# Mutations in a minibinder against translation initiation factor IF-1

The target was translation initiation factor IF-1 from Alphaproteobacteria.

Target sequence: MAKTEPIIVTGEVIKVLPKETKFKVKLSDSEHIITAYISGKIRMHHIKIIRGDKVDVEMTPYDLNMGRITHRHK

Starting binder: MSAEQERLFREKLRKVLEENGGKPNLAKTVDIIMNVLKLKPKNYQMVGRLVIRLHYKAIGEGMSEDEIVNVMAEEVKKLKARVDALDAQ

The predicted pose of the binder on its target:
Amino acid sequence: MAKTEPIIVTGEVIKVLPKETKFKVKLSDSEHIITAYISGKIRMHHIKIIRGDKVDVEMTPYDLNMGRITHRHK
Amino acid sequence: MSAEQERLFREKLRKVLEENGGKPNLAKTVDIIMNVLKLKPKNYQMVGRLVIRLHYKAIGEGMSEDEIVNVMAEEVKKLKARVDALDAQ
């Protein structure tokens, strides 16, 4: 299989799921909501993600249901 | 985007849709845009974000194959114009 590169999209956290490791994120420019988990970097720096936060999410063309939150915008 | 590039893009996209039951294929569409327009790795993020947005729009609105091809072609033209403008800086 060809190597895939992550695609970085922005979105807004609309729901924090139990245990605060997964989130529902509404992607910018669309009505679509994906599930995203926090990156190790976010976890290691103890960054708390709450509803309303603007975030960067990594996605791949092969996994449309899950993204990885890598950055929280101020 | 040249008329030849647009024709080739439309042809390749329609084939992908036909092979995928009328539904978009994200990875193949990104590859088609990159290859047909001869885009560079630095353009990948812009292409990826466009294709993700249009993929979810197409599914959410129940777009036909013809609608998908037309909408994608117009957005890809805009993307190419933006790339060319950035390269001119």
């Amino acid at each position: 299989m060809a190597k895939t590169e992550p695609i970085i999209v922005t979105g807004e956290v609309i729901k924090v799921l139990p245990k605060e490791t997964k989130f529902k994120v509404k992607l910018s420019d669309s009505e679509h909501i994906i599930t995203a988990y926090i990156s190790g970097k976010i976890r290691m720096h103890h960054i708390k993600i709450i509803r309303g936060d603007k975030v960067d999410v990594e996605m791949t063309p092969y996994d449309l249901n899950m993204g990885r939150i890598t950055h929280r915008h101020k | 985007m040249s008329a030849e590039q647009e024709r080739l893009f439309r042809e390749k996209l329609r084939k992908v849709l036909e092979e995928n039951g009328g539904k978009p294929n994200l990875a193949k569409t990104v590859d088609i845009i990159m290859n047909v327009l001869k885009l560079k790795p630095k353009n990948y993020q812009m292409v990826g974000r466009l294709v993700i947005r249009l993929h979810y729009k197409a599914i959410g609105e129940g777009m036909s194959e013809d609608e998908i091809v037309n909408v994608m072609a117009e957005e890809v033209k805009k993307l190419k114009a933006r790339v060319d403008a950035l390269d001119a800086q």

Nothing here was measured in the lab: all structures and effects on binding were predicted by computation.

## Q45N and R49K

The first variant changed two residues on binder helix 3. Gln45 had hydrogen-bonded to the backbone of target Pro6 and Ile8 and rested against Ile8, while Arg49 had also bonded to the Ile8 backbone.

The pair came out behind the starting design in the prediction, leaving the start as the incumbent. The variant could not be placed reliably on the target. The shorter replacements may have struggled to reach the backbone, though their effects could not be separated.

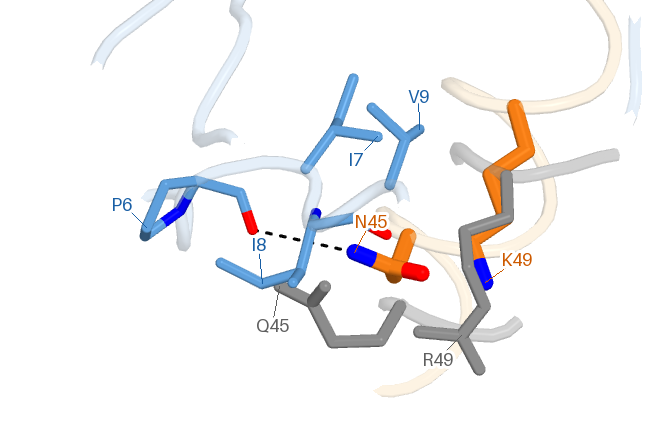
Q45N and R49K near target Pro6, Ile7, Ile8 and Val9, with old side chains in gray, new ones in orange and target residues in blue. The close-ups each come from a single predicted structure, whose polar contacts are dashed; the text goes by what most predictions agree on, which may be fewer bonds.

## Q45D

Here binder Gln45 alone, the partner of the target backbone at Pro6 and Ile8, became aspartate.

The mutation was predicted to be deleterious and was dropped. No dependable binding geometry emerged. Aspartate is shorter than glutamine and, when charged, cannot donate a hydrogen bond, so it was probably a poor match for that backbone.

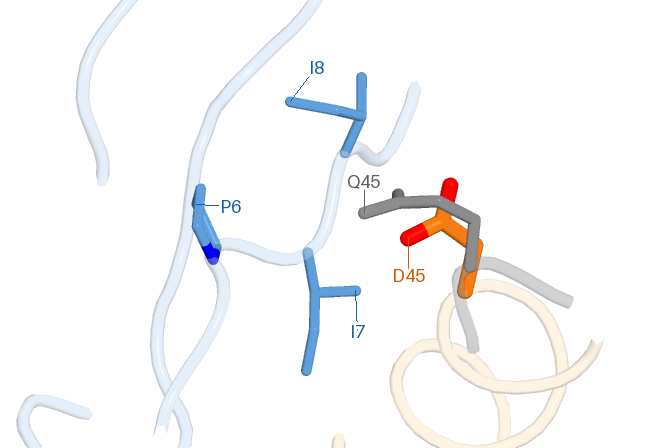
Q45D with target Pro6, Ile7 and Ile8.

## Q45E

Glutamate was next at binder position 45, putting a carboxylate in place of the amide that had bonded to target Pro6 and Ile8.

This variant scored below the incumbent, again with an uncertain placement. Since glutamate has glutamine's length, reach alone was evidently insufficient. The likely requirement was a neutral amide, which can both donate to a backbone carbonyl and accept from a backbone NH.

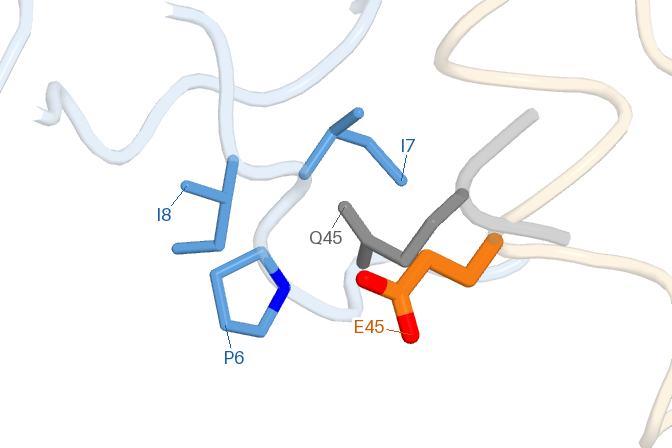
Q45E beside target Pro6, Ile7 and Ile8.

## L26A and Y44I

Leu26, on binder helix 2, had leaned against target Pro61 and Leu64. Tyr44, on binder helix 3, had hydrogen-bonded to the backbone of target Glu5 and contacted Glu5 and Ile7. They became alanine and isoleucine, respectively.

The combination was predicted to be neutral and was not kept. Ala26 retained leucine's partners, whereas Ile44 only grazed target Thr4, Glu5 and Ile7. Binder Val30 gained a contact with target Pro61. Either that offset the losses or the tyrosine's hydrogen bond had contributed little.

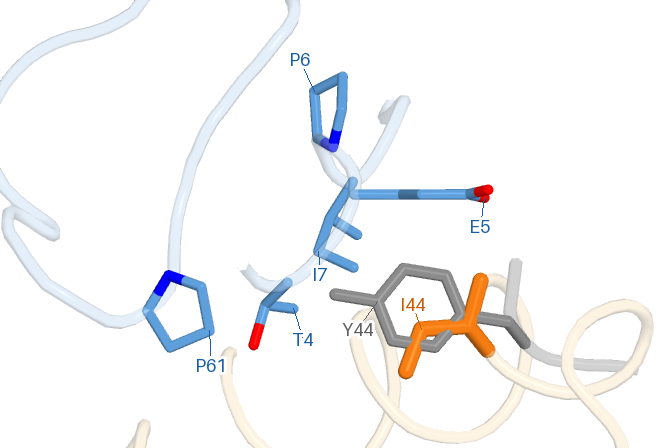
Y44I with target Thr4, Glu5, Pro6, Ile7 and Pro61.

## R49D

This mutation reversed the charge of binder Arg49, which had hydrogen-bonded to the backbone of target Ile8.

The variant was predicted to bind more weakly, so arginine stayed. The complex was too uncertain for its contacts to be read. A short acid presumably could not stand in for a long hydrogen-bond donor, and the negative charge may have added to the cost.

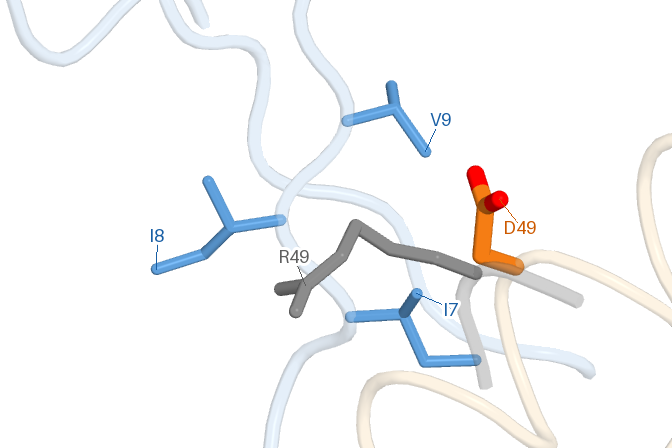
R49D near target Ile7, Ile8 and Val9.

## Y44L and R49Y

Leucine replaced binder Tyr44, the neighbor of target Glu5 and Ile7, and tyrosine replaced binder Arg49, which had bonded to target Ile8.

The modelled interface deteriorated, with no trustworthy arrangement of the chains, and both mutations were discarded. Losing Tyr44 had been tolerated once, while every variant lacking Arg49 had fallen behind. That made R49Y the likelier culprit, although this pair could not establish it.

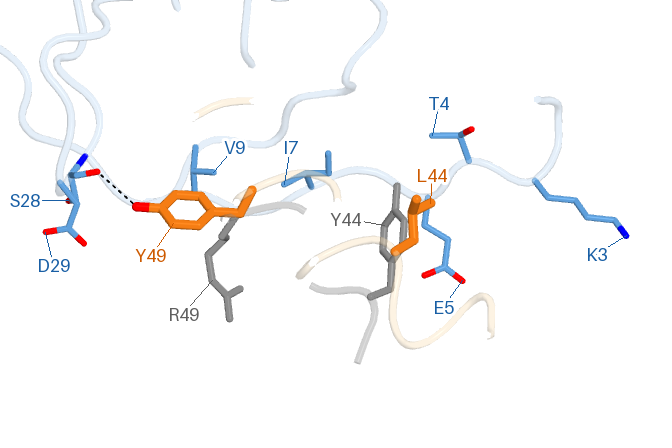
Y44L and R49Y amid target residues including Glu5, Ile7, Val9 and Asp29.

## H55N

His55, on binder helix 3, had sat against target Leu64 and was changed to asparagine.

The prediction was essentially unchanged, and histidine was retained. Asn55 only brushed Leu64, which suggested that the fuller contact made by the ring was a minor part of the interface.

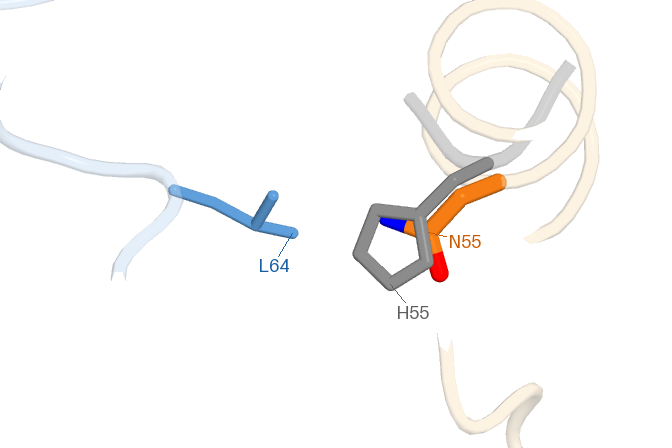
H55N next to target Leu64.

## Y56F and G60H

Further along binder helix 3, Tyr56 became phenylalanine and Gly60 became histidine. The tyrosine had contacted target Leu27 and His32 and hydrogen-bonded to the backbone of target Leu64. The glycine had made no consistent contact.

This variant came out ahead in the prediction and became the incumbent, carrying both mutations forward. Phe56 gave up the hydrogen bond and lay against target His32 and Leu64, while His60 both touched and hydrogen-bonded to target His32. A plain aromatic ring may have suited the leucine-lined patch better, and histidine may have extended the interface or steadied the helix. Neither mutation was tested alone.

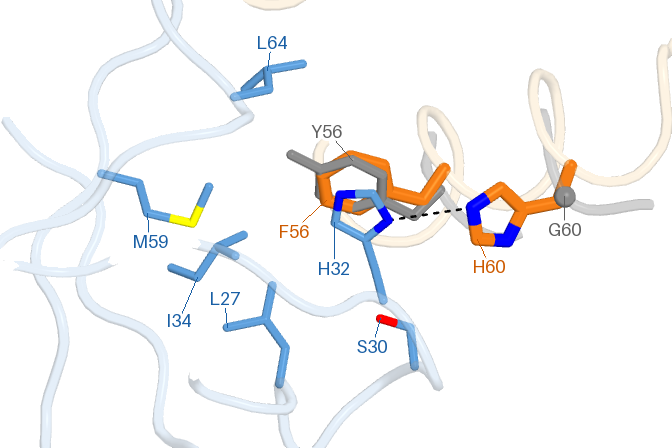
Y56F and G60H with target Leu27, Ser30, His32, Ile34, Met59 and Leu64.

## V69I

Val69, on binder helix 4, had no persistent contact with the target. It was enlarged to isoleucine.

The variant scored level with the incumbent and was set aside. Ile69 did not engage the target either, so the result was consistent with a conservative change away from the interface.

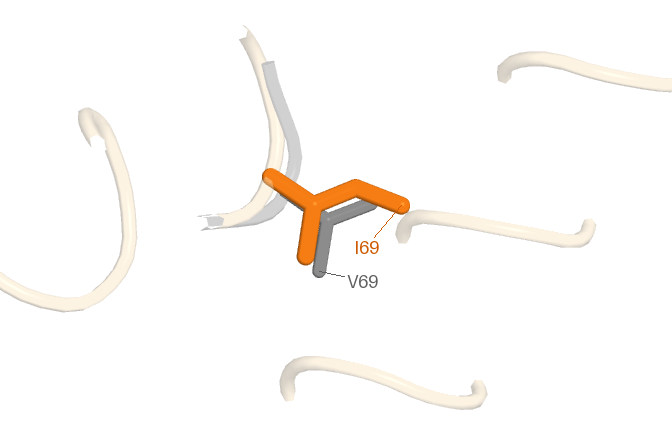
V69I, with no target residue near enough to be shown.

## L26M

Methionine took the place of binder Leu26, which had contacted target Pro61 and Leu64.

Predicted binding stayed about the same, and the incumbent stood. Met26 met the same target residues. Together with the earlier alanine variant, this hinted that side-chain size mattered little here among nonpolar residues.

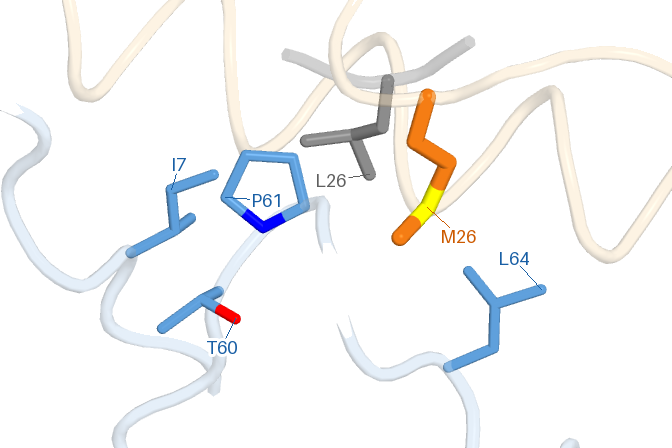
L26M near target Ile7, Thr60, Pro61 and Leu64.

## V30I

In the incumbent, Val30 on binder helix 2 had not consistently reached the target. Isoleucine added one carbon to it.

The mutation was predicted to be beneficial and joined the incumbent. Ile30 made glancing contact with target Ile7 and Pro61. It may have filled a small nonpolar gap, or helped because isoleucine favors helices more than valine does. Such light contacts did not fully explain the gain.

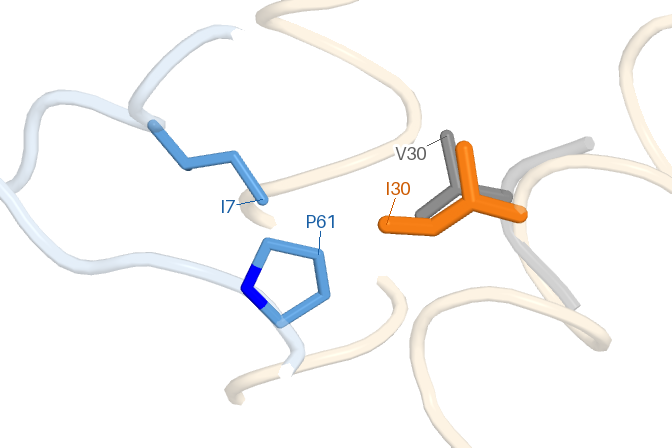
V30I with target Ile7 and Pro61.

## Y44H and F56H

Two binder aromatics became histidine. Tyr44 had bonded to the backbone of target Glu5 and touched Glu5 and Ile7, while Phe56 in the current incumbent had nestled among target Leu27, Ser30, His32 and Leu64.

The variant scored far below the incumbent and was rejected. His44 kept only a packing contact with target Glu5. His56 touched and hydrogen-bonded to target His32 but lost its other partners, and binder His60 lost its own bond to His32. Given the earlier tolerance at position 44, the more plausible cause was a polar ring at 56 disengaging from the target leucines, though both mutations could have contributed.

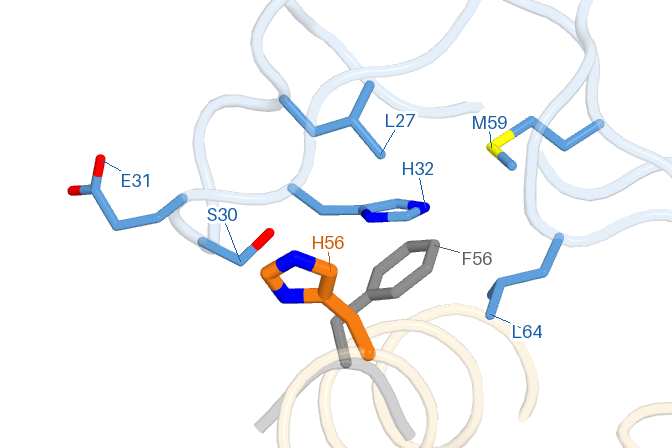
F56H among target Leu27, Ser30, Glu31, His32, Met59 and Leu64.

## I52T and F56N

Binder Ile52, which had bridged target Ile7 and Leu64, became threonine. One helical turn away, asparagine replaced binder Phe56, the contact for target Leu27, Ser30, His32 and Leu64.

Binding was predicted to be far weaker, and neither mutation was kept. The binder had no well-defined position on the target. Making both side chains smaller and more polar probably stripped out the hydrophobic center of the interface, but the share of each was unknown.

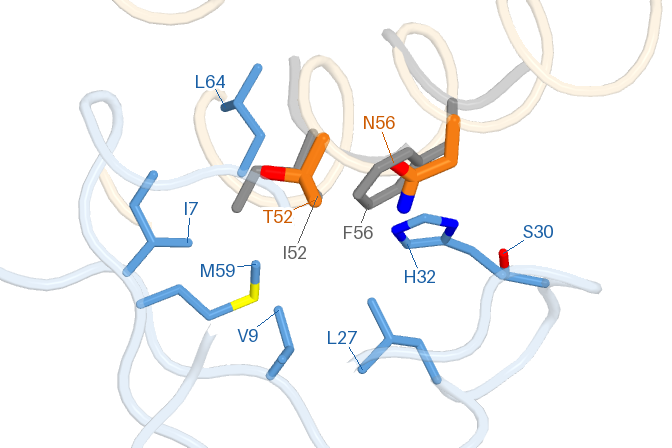
I52T and F56N with target residues including Ile7, Leu27, His32, Met59 and Leu64.

## L26P

Binder Leu26, still resting on target Pro61 and Leu64, was changed to proline.

The modelled interface improved greatly, making this variant the incumbent. Pro26 touched the same target residues, so the contacts did not account for the gain. Proline usually disrupts the middle of a helix but often fits near its beginning, and it may have stiffened this end of helix 2 in a useful shape. A backbone effect would also fit the neutral results of the alanine and methionine variants.

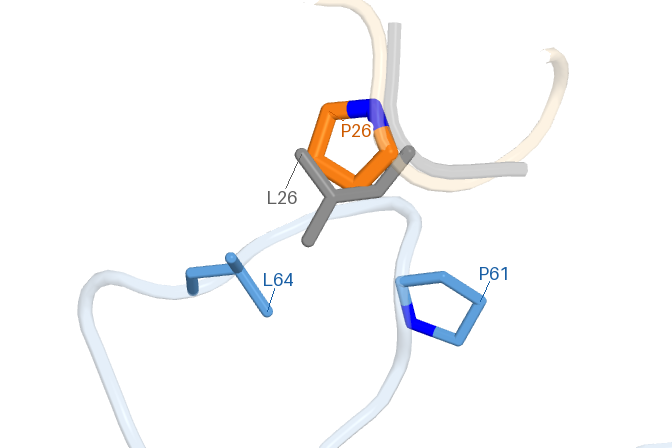
L26P beside target Pro61 and Leu64.

## H60R

Binder His60, which had touched and hydrogen-bonded to target His32, was exchanged for arginine.

The variant came out even in the prediction, so histidine remained. Arg60 bonded to the backbone of target Ser30 instead. One polar contact may have replaced another, or neither may have mattered much.

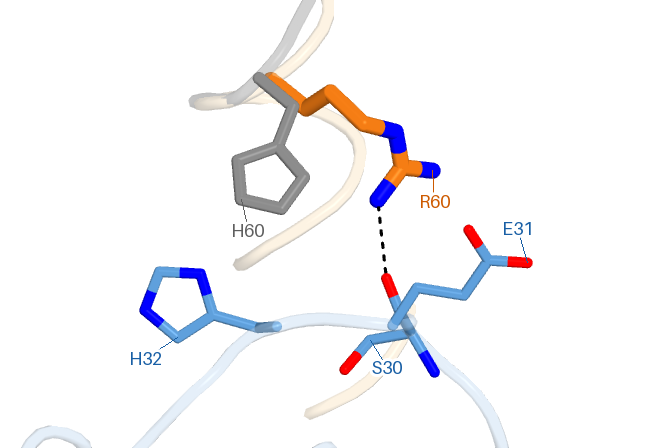
H60R near target Ser30, Glu31 and His32.

## H60N

The smaller asparagine was then substituted for binder His60, the hydrogen-bond partner of target His32.

This too was predicted to be neutral and was not adopted. Asn60 just skimmed His32 and formed no replacement bond, which favored the view that the histidine's bond was dispensable.

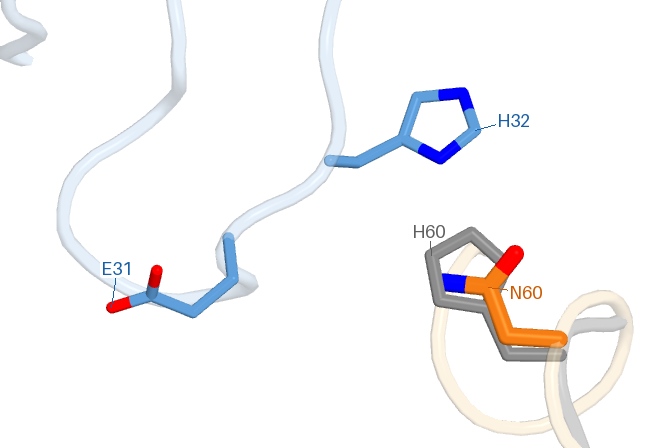
H60N with target Glu31 and His32.

## K38S and H60G

Lys38, a binder loop residue without a regular target partner, became serine. Binder His60, which had engaged target His32, went back to glycine.

The pair scored about the same as the incumbent, which was left unchanged. Neither new residue held a contact with the target. Three variants had now shed the His60 bond without clear cost, pointing to Y56F as the likelier source of the earlier joint gain. That remained an inference, since the surrounding sequence had changed in the meantime.

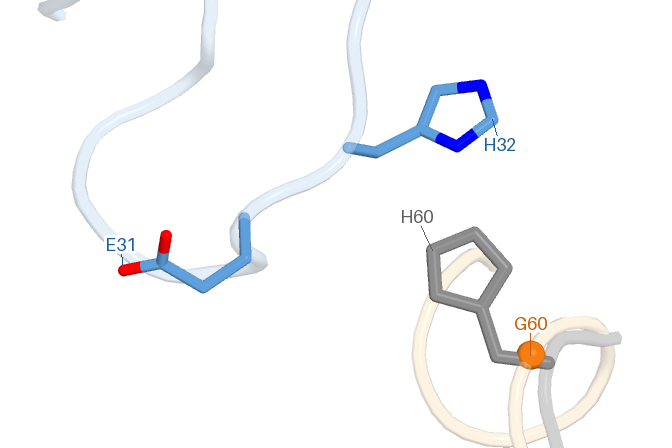
H60G near target Glu31 and His32.

## Q45N

Asparagine was tried on its own at binder position 45, where glutamine had continued to bond to the backbone of target Pro6 and Ile8.

The variant fell behind in the prediction, and Gln45 was kept. Asn45 still bonded to Ile8 but no longer to Pro6, apparently being one methylene too short. With the aspartate and glutamate results, this suggested that the position needed both the amide and the full length of glutamine.

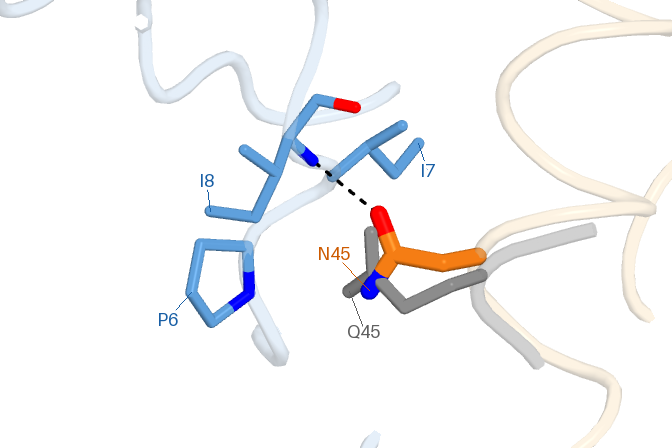
Q45N alongside target Pro6, Ile7 and Ile8.

## The design with L26P, V30I, Y56F and G60H

The best design overall carried these four mutations. It scored far above the start, and its interface was predicted with confidence.

Final binder: MSAEQERLFREKLRKVLEENGGKPNPAKTIDIIMNVLKLKPKNYQMVGRLVIRLHFKAIHEGMSEDEIVNVMAEEVKKLKARVDALDAQ

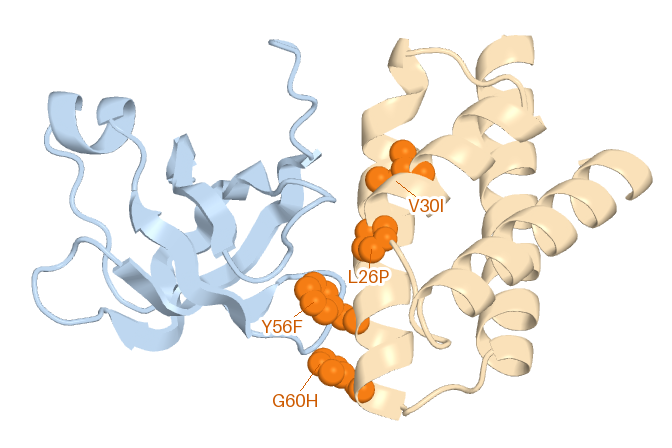
The whole final complex, with the target in pale blue, the binder in pale orange and side chains that differ from the start as orange spheres.

## What the predictions favored against IF-1

The predictions favored a hydrophobic center on binder helix 3, with Ile52 against target Ile7, Met59 and Leu64, and Phe56 against target Leu27, His32 and Leu64. Beside it, they favored side chains able to hydrogen-bond to the target backbone: glutamine at binder position 45 for Pro6 and Ile8, and arginine at 49 for Ile8. On binder helix 2, proline at 26 and isoleucine at 30 were preferred opposite target Pro61.

Binder positions 44, 55 and 60 looked more forgiving, as did the noncontacting 38 and 69. Binder Ala27 touched target Pro61 and Tyr62, and binder Arg53 touched target Asp29, but neither was varied.

The changes to avoid, by these predictions, were shortening or acidifying binder Gln45, replacing Arg49, and making the hydrophobic center polar. Both of the largest setbacks came from double mutants that put a polar residue at binder position 56.